# Shaping a nanobody against a peptidase M15A domain

The target was a peptidase M15A C-terminal domain-containing protein from Streptosporangiales, possibly one domain of a longer chain. Its site combined strands bearing charged and hydrophobic side chains with the loops beside them.

Target sequence: MPARLQHTDAALRLRKAGLRWTSSGGCADRHIRTCTSLEAVRSTTVASVIALRRRSDCPIVVTGGTEVGHAPGTYSHYAGYKLDIKPNRCINRYIRRNNSLQGVRGDGARLYGSSGTVYAREPDHWDILFH

Starting nanobody (VHH) sequence: QVQLQESGGGLVQAGGSLRLSCTTSGLTFGYIAISWFRQAPGEEREFVGAIITIINATDYADSVKGRFTISRDNAKNTFYLQMNSLKTEDTAVYYCAAGGEDGSRDSRRYKYWGQGTQVTVSS

Computed backbone of the complex, before any changes:
């Protein structure tokens, strides 16, 4: 089973790999929905978003992690399987060109996916499932 | 046009088994997650389990874990819910749903729904 990381360790790994993270609430407390927390995130989730940065050569800003307020489930944000990232022209084009459109979620988000990763395009971010 | 159709419901004695089918059509790029929900009279729709095909993973509600198994047959565009060791509390209308990506337990995350099939477990 992959290791579960403390927020500070996960955030350091992101920074060292050239990724950023931000929070609308300016905080990292997992128990506050406006925070961005990486507490208890899977090490493989972090490795996967770092790999996405490297493959795409696009700016990546993480805006959602393991904090409360996301949909429940075993493969959820809270469970450490998902990250939200900020959209930008580079990453939007990369995701759409390199992944198949798989369908539309109940809230209207388009779903793109390949090889263990699903990208849901929401109004303000990509909601990404890393398995 | 995406369509889902459940079948295989019926009356079964407690301790028995039943297999439900969910036949899909109209999916252009495949299905990311197929989930089963159930609803007993007077209750809210309850998550039963999901298969997230793109990541090759399954998830089950605690109340059915170890008794129910979800599988698929891509050649027939069909998903199955194998229900073993049935209990009277498993009595419900069972629905399959599609359009989620993560097997979310929140029914609002699914765009496409079947009509439902009744399962009745007698004591």
């Amino acid at each position: 089973m992959p290791a579960r990381l403390q927020h500070t360790d996960a955030a350091l790994r992101l920074r060292k790999a050239g990724l950023r993270w931000t929070s609308s609430g300016g905080c990292a407390d997992r128990h506050i929905r406006t925070c961005t927390s990486l507490e208890a995130v899977r090490s493989t989730t972090v490795a996967s978003v770092i790999a996405l940065r490297r493959r795409s050569d696009c700016p990546i800003v993480v805006t959602g992690g393991t904090e409360v307020g996301h949909a429940p489930g075993t493969y959820s944000h809270y469970a450490g399987y998902k990250l939200d990232i900020k959209p930008n022209r580079c990453i939007n084009r990369y995701i759409r060109r390199n992944n198949s459109l798989q369908g539309v979620r109940g809230d209207g988000a388009r779903l793109y996916g390949s090889s263990g990763t699903v990208y849901a395009r929401e109004p303000d971010h990509w909601d990404i499932l890393f398995h | 046009q995406v369509q889902l159709q459940e079948s295989g419901g019926g009356l079964v004695q407690a301790g028995g088994s039943l297999r439900l089918s969910c036949t899909t059509s109209g999916l252009t790029f495949g299905y990311i997650a197929i989930s089963w929900f159930r609803q007993a009279p007077g209750e809210e729709r309850e998550f039963v389990g999901a298969i997230i095909t793109i990541i090759n993973a399954t998830d089950y509600a605690d109340s059915v874990k170890g008794r129910f198994t979800i599988s698929r047959d891509n050649a027939k565009n069909t998903f199955y819910l194998q229900m073993n060791s049935l209990k009277t509390e498993d009595t419900a209308v069972y629905y399959c749903a599609a359009g989620g990506e993560d097997g979310s337990r929140d029914s609002r995350r699914y765009k496409y729904w079947g009509q439902g099939t009744q399962v009745t477990v007698s004591s």

All structures and binding effects described here were computed, and none was measured. Residues are numbered sequentially along each chain, without an antibody scheme. Each step was made on the best design so far, called the baseline.

## CDR2 beside target Tyr75

Histidine in place of binder Thr58, compared with the starting design, was predicted to preserve affinity. The threonine had only grazed target Tyr75, whereas the histidine made a hydrogen bond to it through its backbone. That bond brought no clear advantage, and the starting design remained the baseline.

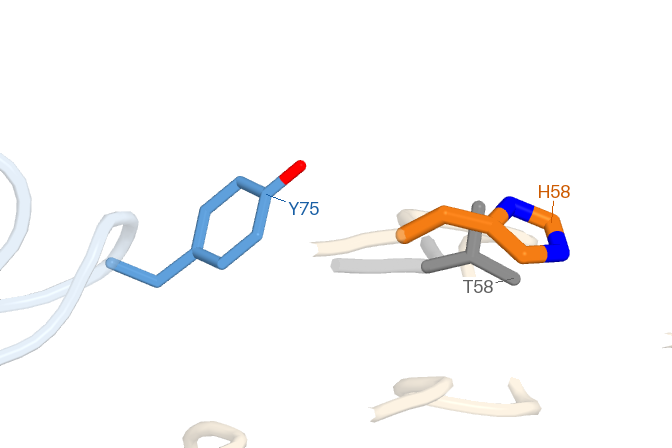
Histidine (orange) in place of binder Thr58 (gray), with target Tyr75 (blue). These views use one predicted model apiece and draw its polar contacts as dashes; only those that persist from model to model count as bonds in the text.

## CDR3 and the charged patch

With proline in place of binder Gly100, modelled binding suffered. The glycine had lain lightly against target Arg105 and Leu111, and the variant could not be placed reliably. Proline restricts the backbone, so CDR3 may have needed a shape that glycine allowed. The change was dropped.

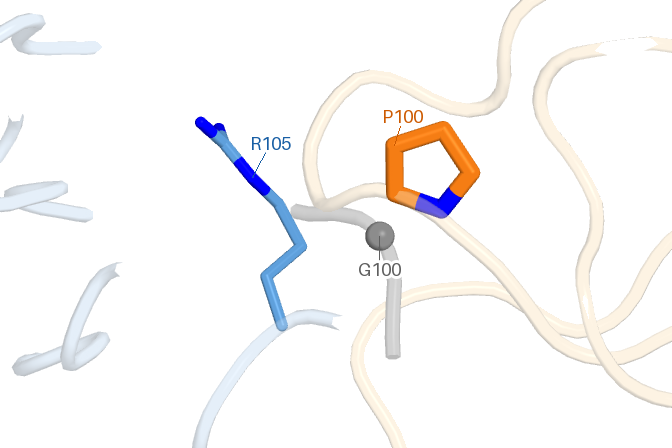
Proline in place of binder Gly100, with target Arg105.

Glutamate in place of binder Arg109 was a probable impairment, and a large one. The arginine had formed a salt bridge with target Asp127, packed against target Ala71 and Arg105, and shared a backbone hydrogen bond with target Gly106. It also sat near the positive charges of target Lys82 and Arg105, which might have welcomed an acid. Yet the variant had no dependable pose and was discarded, suggesting that pairing with Asp127 mattered more than relieving that repulsion.

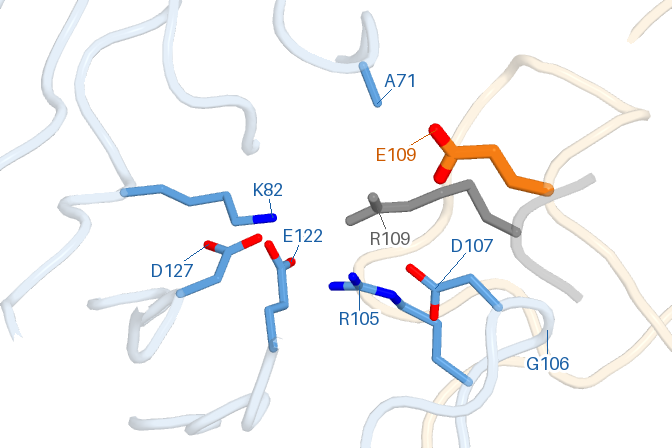
Glutamate in place of binder Arg109, with target Ala71, Lys82, Arg105, Gly106 and Asp127.

Serine in place of binder Gly99, together with glutamate in place of Arg109, was predicted to reduce affinity sharply from the baseline. The glycine had skimmed target Val104, Arg105, Gly106 and Leu111. Again no convincing complex emerged, and the pair was rejected. Glutamate alone had already done comparable harm, so all that could be said of serine was that it offered no rescue.

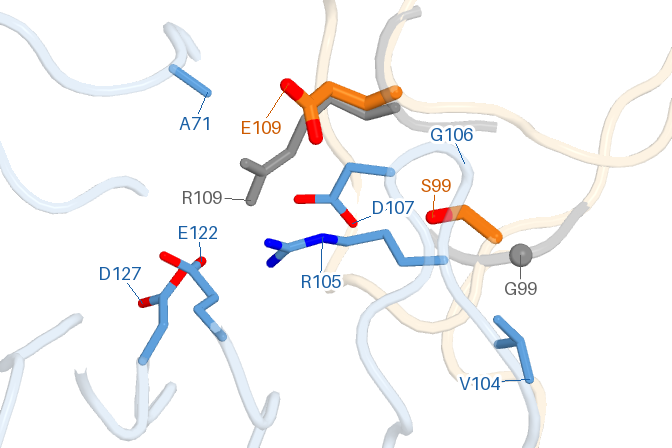
Serine and glutamate in place of binder Gly99 and Arg109, laid onto the earlier pose, with target Val104, Arg105, Gly106 and Asp127.

## Around target Pro72 and Val118

With serine in place of binder Asp102 and lysine in place of binder Arg105, computed binding was essentially unaffected. Serine gave up the salt bridge to target Lys82 and only brushed target Tyr75 and Leu129. Lysine lost the backbone hydrogen bond to target Pro72. Binder Ser104 also lost its bond to that proline, and binder Ala57 its packing against target Tyr75. The contacts did not explain why these losses cost so little. The baseline stood.

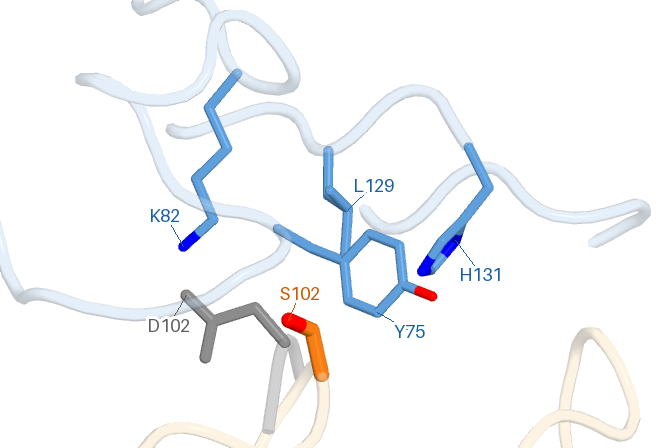
Serine in place of binder Asp102, with target Tyr75, Lys82, Leu129 and His131.

Methionine in place of binder Ile54, with phenylalanine in place of binder Arg105, was a probable improvement. Where isoleucine had scarcely reached the target, the longer methionine packed against its Gly116, Val118 and His131. Phenylalanine kept the backbone hydrogen bond to target Pro72 and added packing against Pro72 and Gly73, a surface suited to a flat ring. Binder Ala57 eased off target Tyr75. Either new side chain could have supplied the gain, and both entered the baseline.

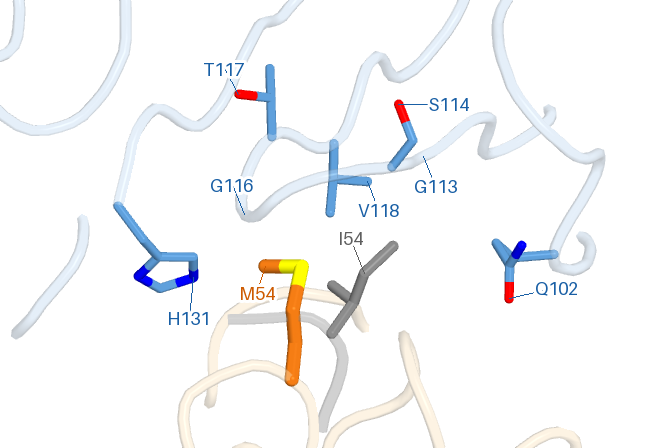
Methionine in place of binder Ile54, with target Gly116, Val118 and His131.

Threonine in place of binder Asp102 and methionine in place of Ser104 were predicted to reduce affinity greatly against this new baseline. The aspartate had paired with target Lys82, and the serine had hydrogen-bonded to the backbone of target Pro72. The variant found no reliable pose and was dropped. Both contacts had been lost earlier at little cost, so threonine's branching or methionine's bulk may have been the trouble.

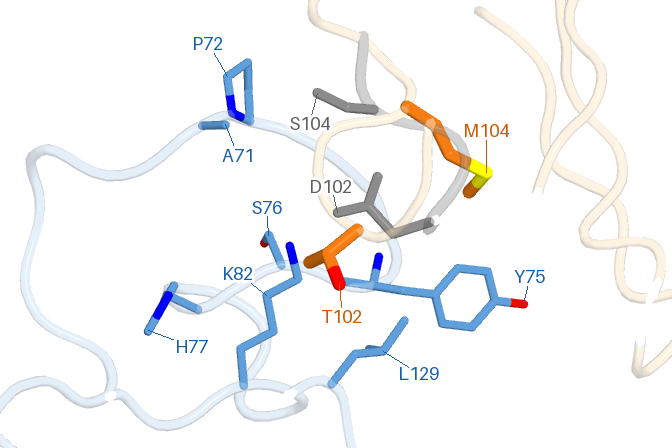
Threonine and methionine in place of binder Asp102 and Ser104, laid onto the earlier pose, with target Pro72, Tyr75 and Lys82.

## The C-terminal side of CDR3

With serine in place of binder Ala57 and methionine in place of Arg109, predicted binding suffered badly. Serine turned a faint contact with target Tyr75 into a hydrogen bond. Methionine retained the packing against target Arg105 and the backbone bond to Gly106, but lost target Ala71 and the salt bridges, which in this baseline reached both Asp107 and Asp127. The missing charge was the likelier cause, though the changes were not separated. Neither was kept.

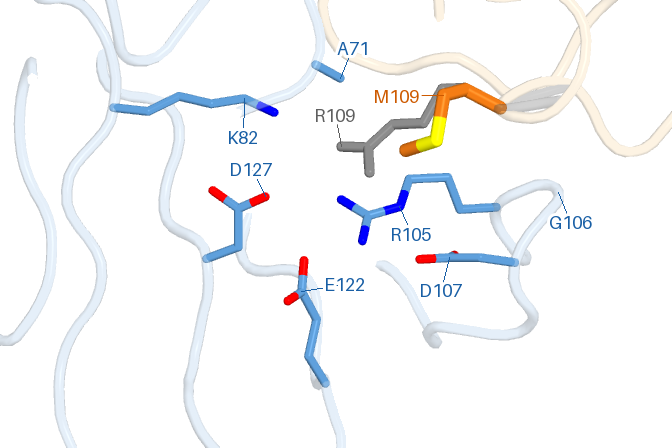
Methionine in place of binder Arg109, with target Arg105, Gly106, Asp107 and Asp127.

Phenylalanine in place of binder Tyr112 came out as a probable severe impairment. Neither residue made steady contact with the target, so the interface offered no explanation. The hydroxyl may have helped support CDR3 from within the nanobody. Tyrosine stayed.

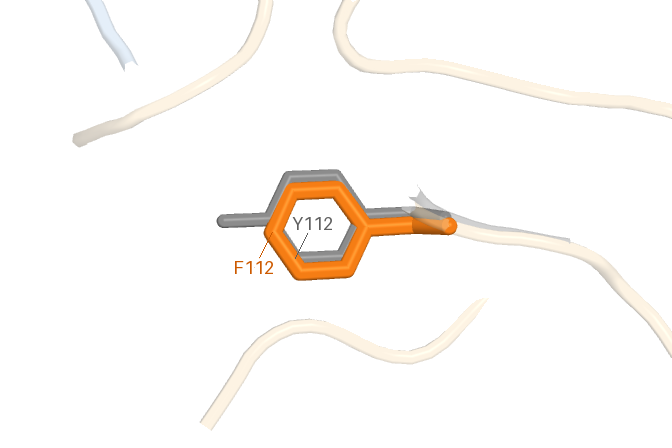
Phenylalanine in place of binder Tyr112, with no target residue near enough to draw.

Proline in place of binder Arg109 was expected to leave affinity far below the baseline. No trustworthy pose emerged, and the change was discarded. Proline could not replace the salt bridges to target Asp107 and Asp127, and its ring may also have disturbed the backbone pairing with target Gly106.

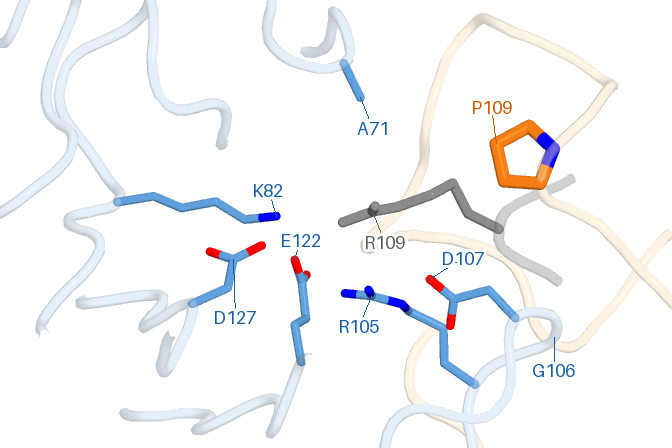
Proline in place of binder Arg109, with target Gly106, Asp107 and Asp127.

With lysine in place of binder Arg109 and phenylalanine in place of Tyr110, modelled binding fell steeply. The tyrosine had only grazed target Gly106, and lysine preserved the positive charge, yet the variant could not be placed with confidence. Arginine's reach and broad guanidinium group may have been needed to engage the target's aspartates, although the lost tyrosine hydroxyl could also have mattered. The baseline was unchanged.

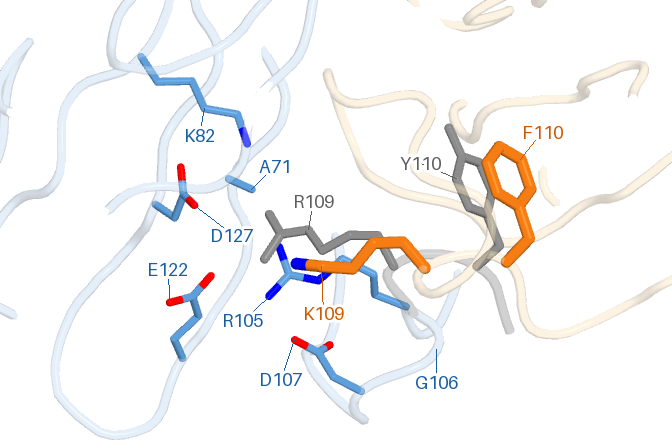
Lysine and phenylalanine in place of binder Arg109 and Tyr110, with target Gly106, Asp107 and Asp127.

## The backbone of target Pro72

Tyrosine in place of binder Ser104 was a probable major impairment. Serine had hydrogen-bonded to the backbone of target Pro72, whereas the tyrosine variant had no settled pose and was set aside. Tyrosine carries its hydroxyl much farther out, on a bulky ring. Together with the earlier methionine variant, this suggested room for only a small residue.

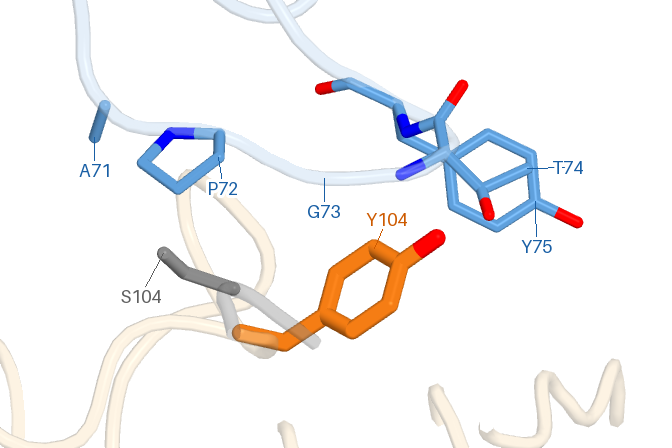
Tyrosine in place of binder Ser104, laid onto the earlier pose, with target Ala71 through Tyr75.

## The strand face around target Leu111

Histidine in place of binder Thr58 and aspartate in place of Glu101, compared with the baseline, were predicted to enhance affinity. Histidine just reached target Tyr75, where threonine had made no steady contact. Aspartate kept the salt bridges to target Lys82 and Arg105 and stayed near the like charge of Asp127, while its packing shifted from target Leu111 and Val118 to Leu111 and Arg105.

Nearby, binder Ile32 gained packing against target Gln102. Binder Met54 took over target Gly113 and Ser114 from binder Tyr31 and gave up its packing against target Gly116. Since histidine alone had been neutral, the shorter acid plausibly drove the gain, but that comparison came from a different baseline. Both changes were carried forward.

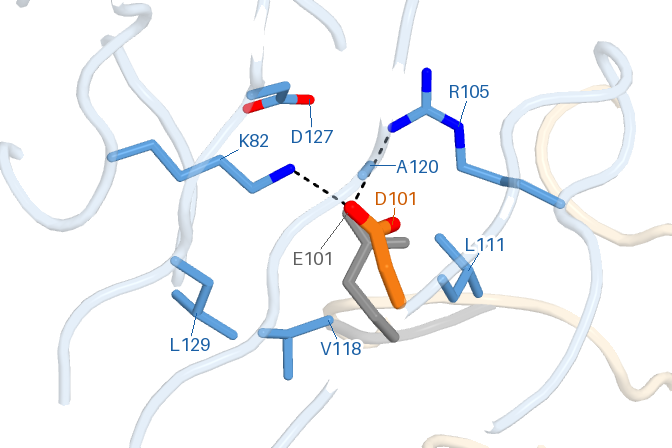
Aspartate in place of binder Glu101, with target Lys82, Arg105, Leu111, Val118 and Asp127.

With leucine in place of binder Ile32 and isoleucine in place of Met54, computed binding suffered heavily. Leucine lost the packing against target Gln102 and Leu111. Isoleucine still met target Gln102 and Val118, but lost Gly113, Ser114 and a backbone hydrogen bond to Gly116. Binder Ile55 also lost its backbone bond to target His131. New contacts from binder Arg109 to target Asp107 and from binder Lys111 to target Gly106 did not compensate. Both changes preserved hydrophobic character, so shape apparently mattered at one or both positions. Neither was retained.

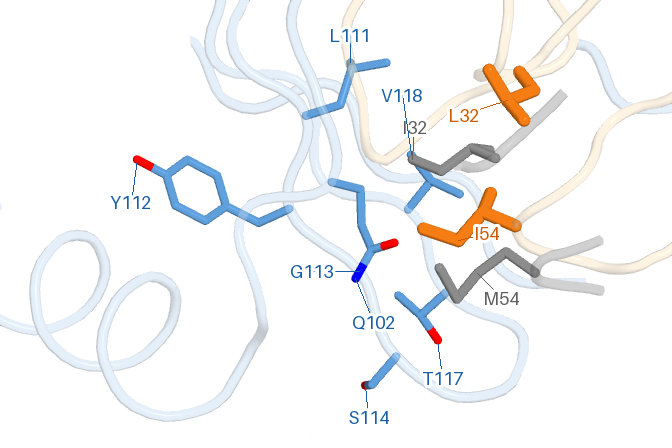
Leucine and isoleucine in place of binder Ile32 and Met54, with target Gln102, Leu111, Gly113, Ser114 and Val118.

## CDR2 beside target Thr74

Serine in place of binder Asp59 was a probable improvement. It kept the hydrogen bond to target Thr74 without the aspartate's packing. Binder His58 gained a backbone hydrogen bond to target Tyr75, while binder Asp106 stopped packing against target Pro72. A small neutral hydroxyl may have let CDR2 settle more comfortably against this loop. The change was kept.

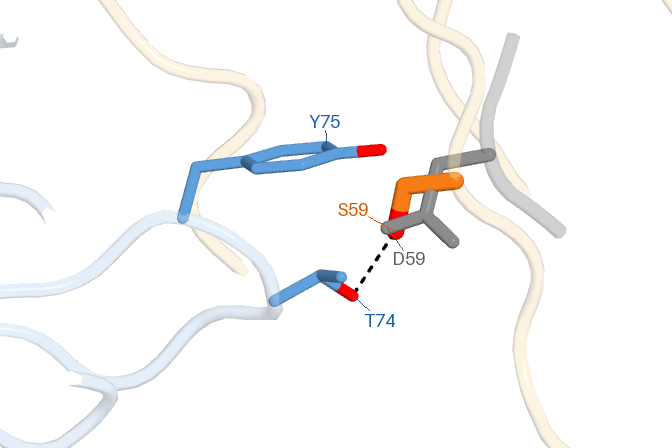
Serine in place of binder Asp59, with target Thr74 and Tyr75.

## The whole interface

The best design carried Met54, His58, Ser59, Asp101 and Phe105. It had a confidently modelled interface and was predicted to bind far better than the start.

Final sequence: QVQLQESGGGLVQAGGSLRLSCTTSGLTFGYIAISWFRQAPGEEREFVGAIITMINAHSYADSVKGRFTISRDNAKNTFYLQMNSLKTEDTAVYYCAAGGDDGSFDSRRYKYWGQGTQVTVSS

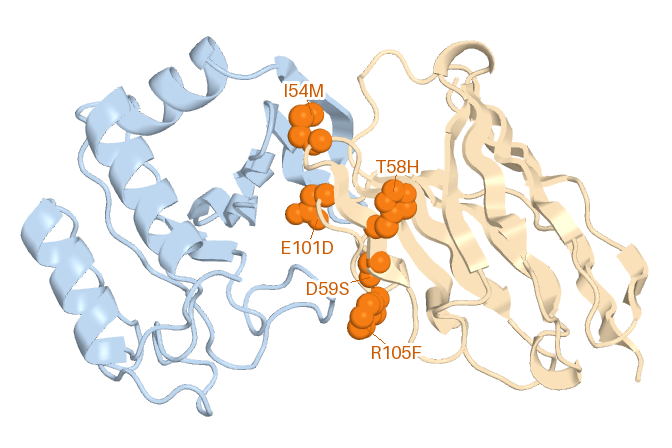
The final complex, with the target pale blue, the binder pale orange and side chains that differ from the start as orange spheres.

At the charged patch, the predictions favored arginine at binder position 109, facing target Asp127, and an acid at 101, probably best as aspartate, pairing with target Lys82 and Arg105. Binder Asp102 also paired with Lys82, although that bridge appeared dispensable in one variant.

On the strand face, they favored binder Ile32 together with a long, flexible methionine at 54. Along the target loop from Pro72 to Tyr75, they favored small hydroxyl side chains at binder positions 59 and 104, and an aromatic ring at 105, whose benefit was seen only alongside Met54. Binder Phe29, Ile52 and Ile55 added hydrophobic packing but were never varied.

The predictions argued against replacing binder Arg109, putting bulk at 104 or placing proline at 100. They also warned against assuming that conservative changes were safe: the paired swaps at binder positions 32 and 54 were very costly, as was removing the hydroxyl of binder Tyr112, which had no steady contact with the target.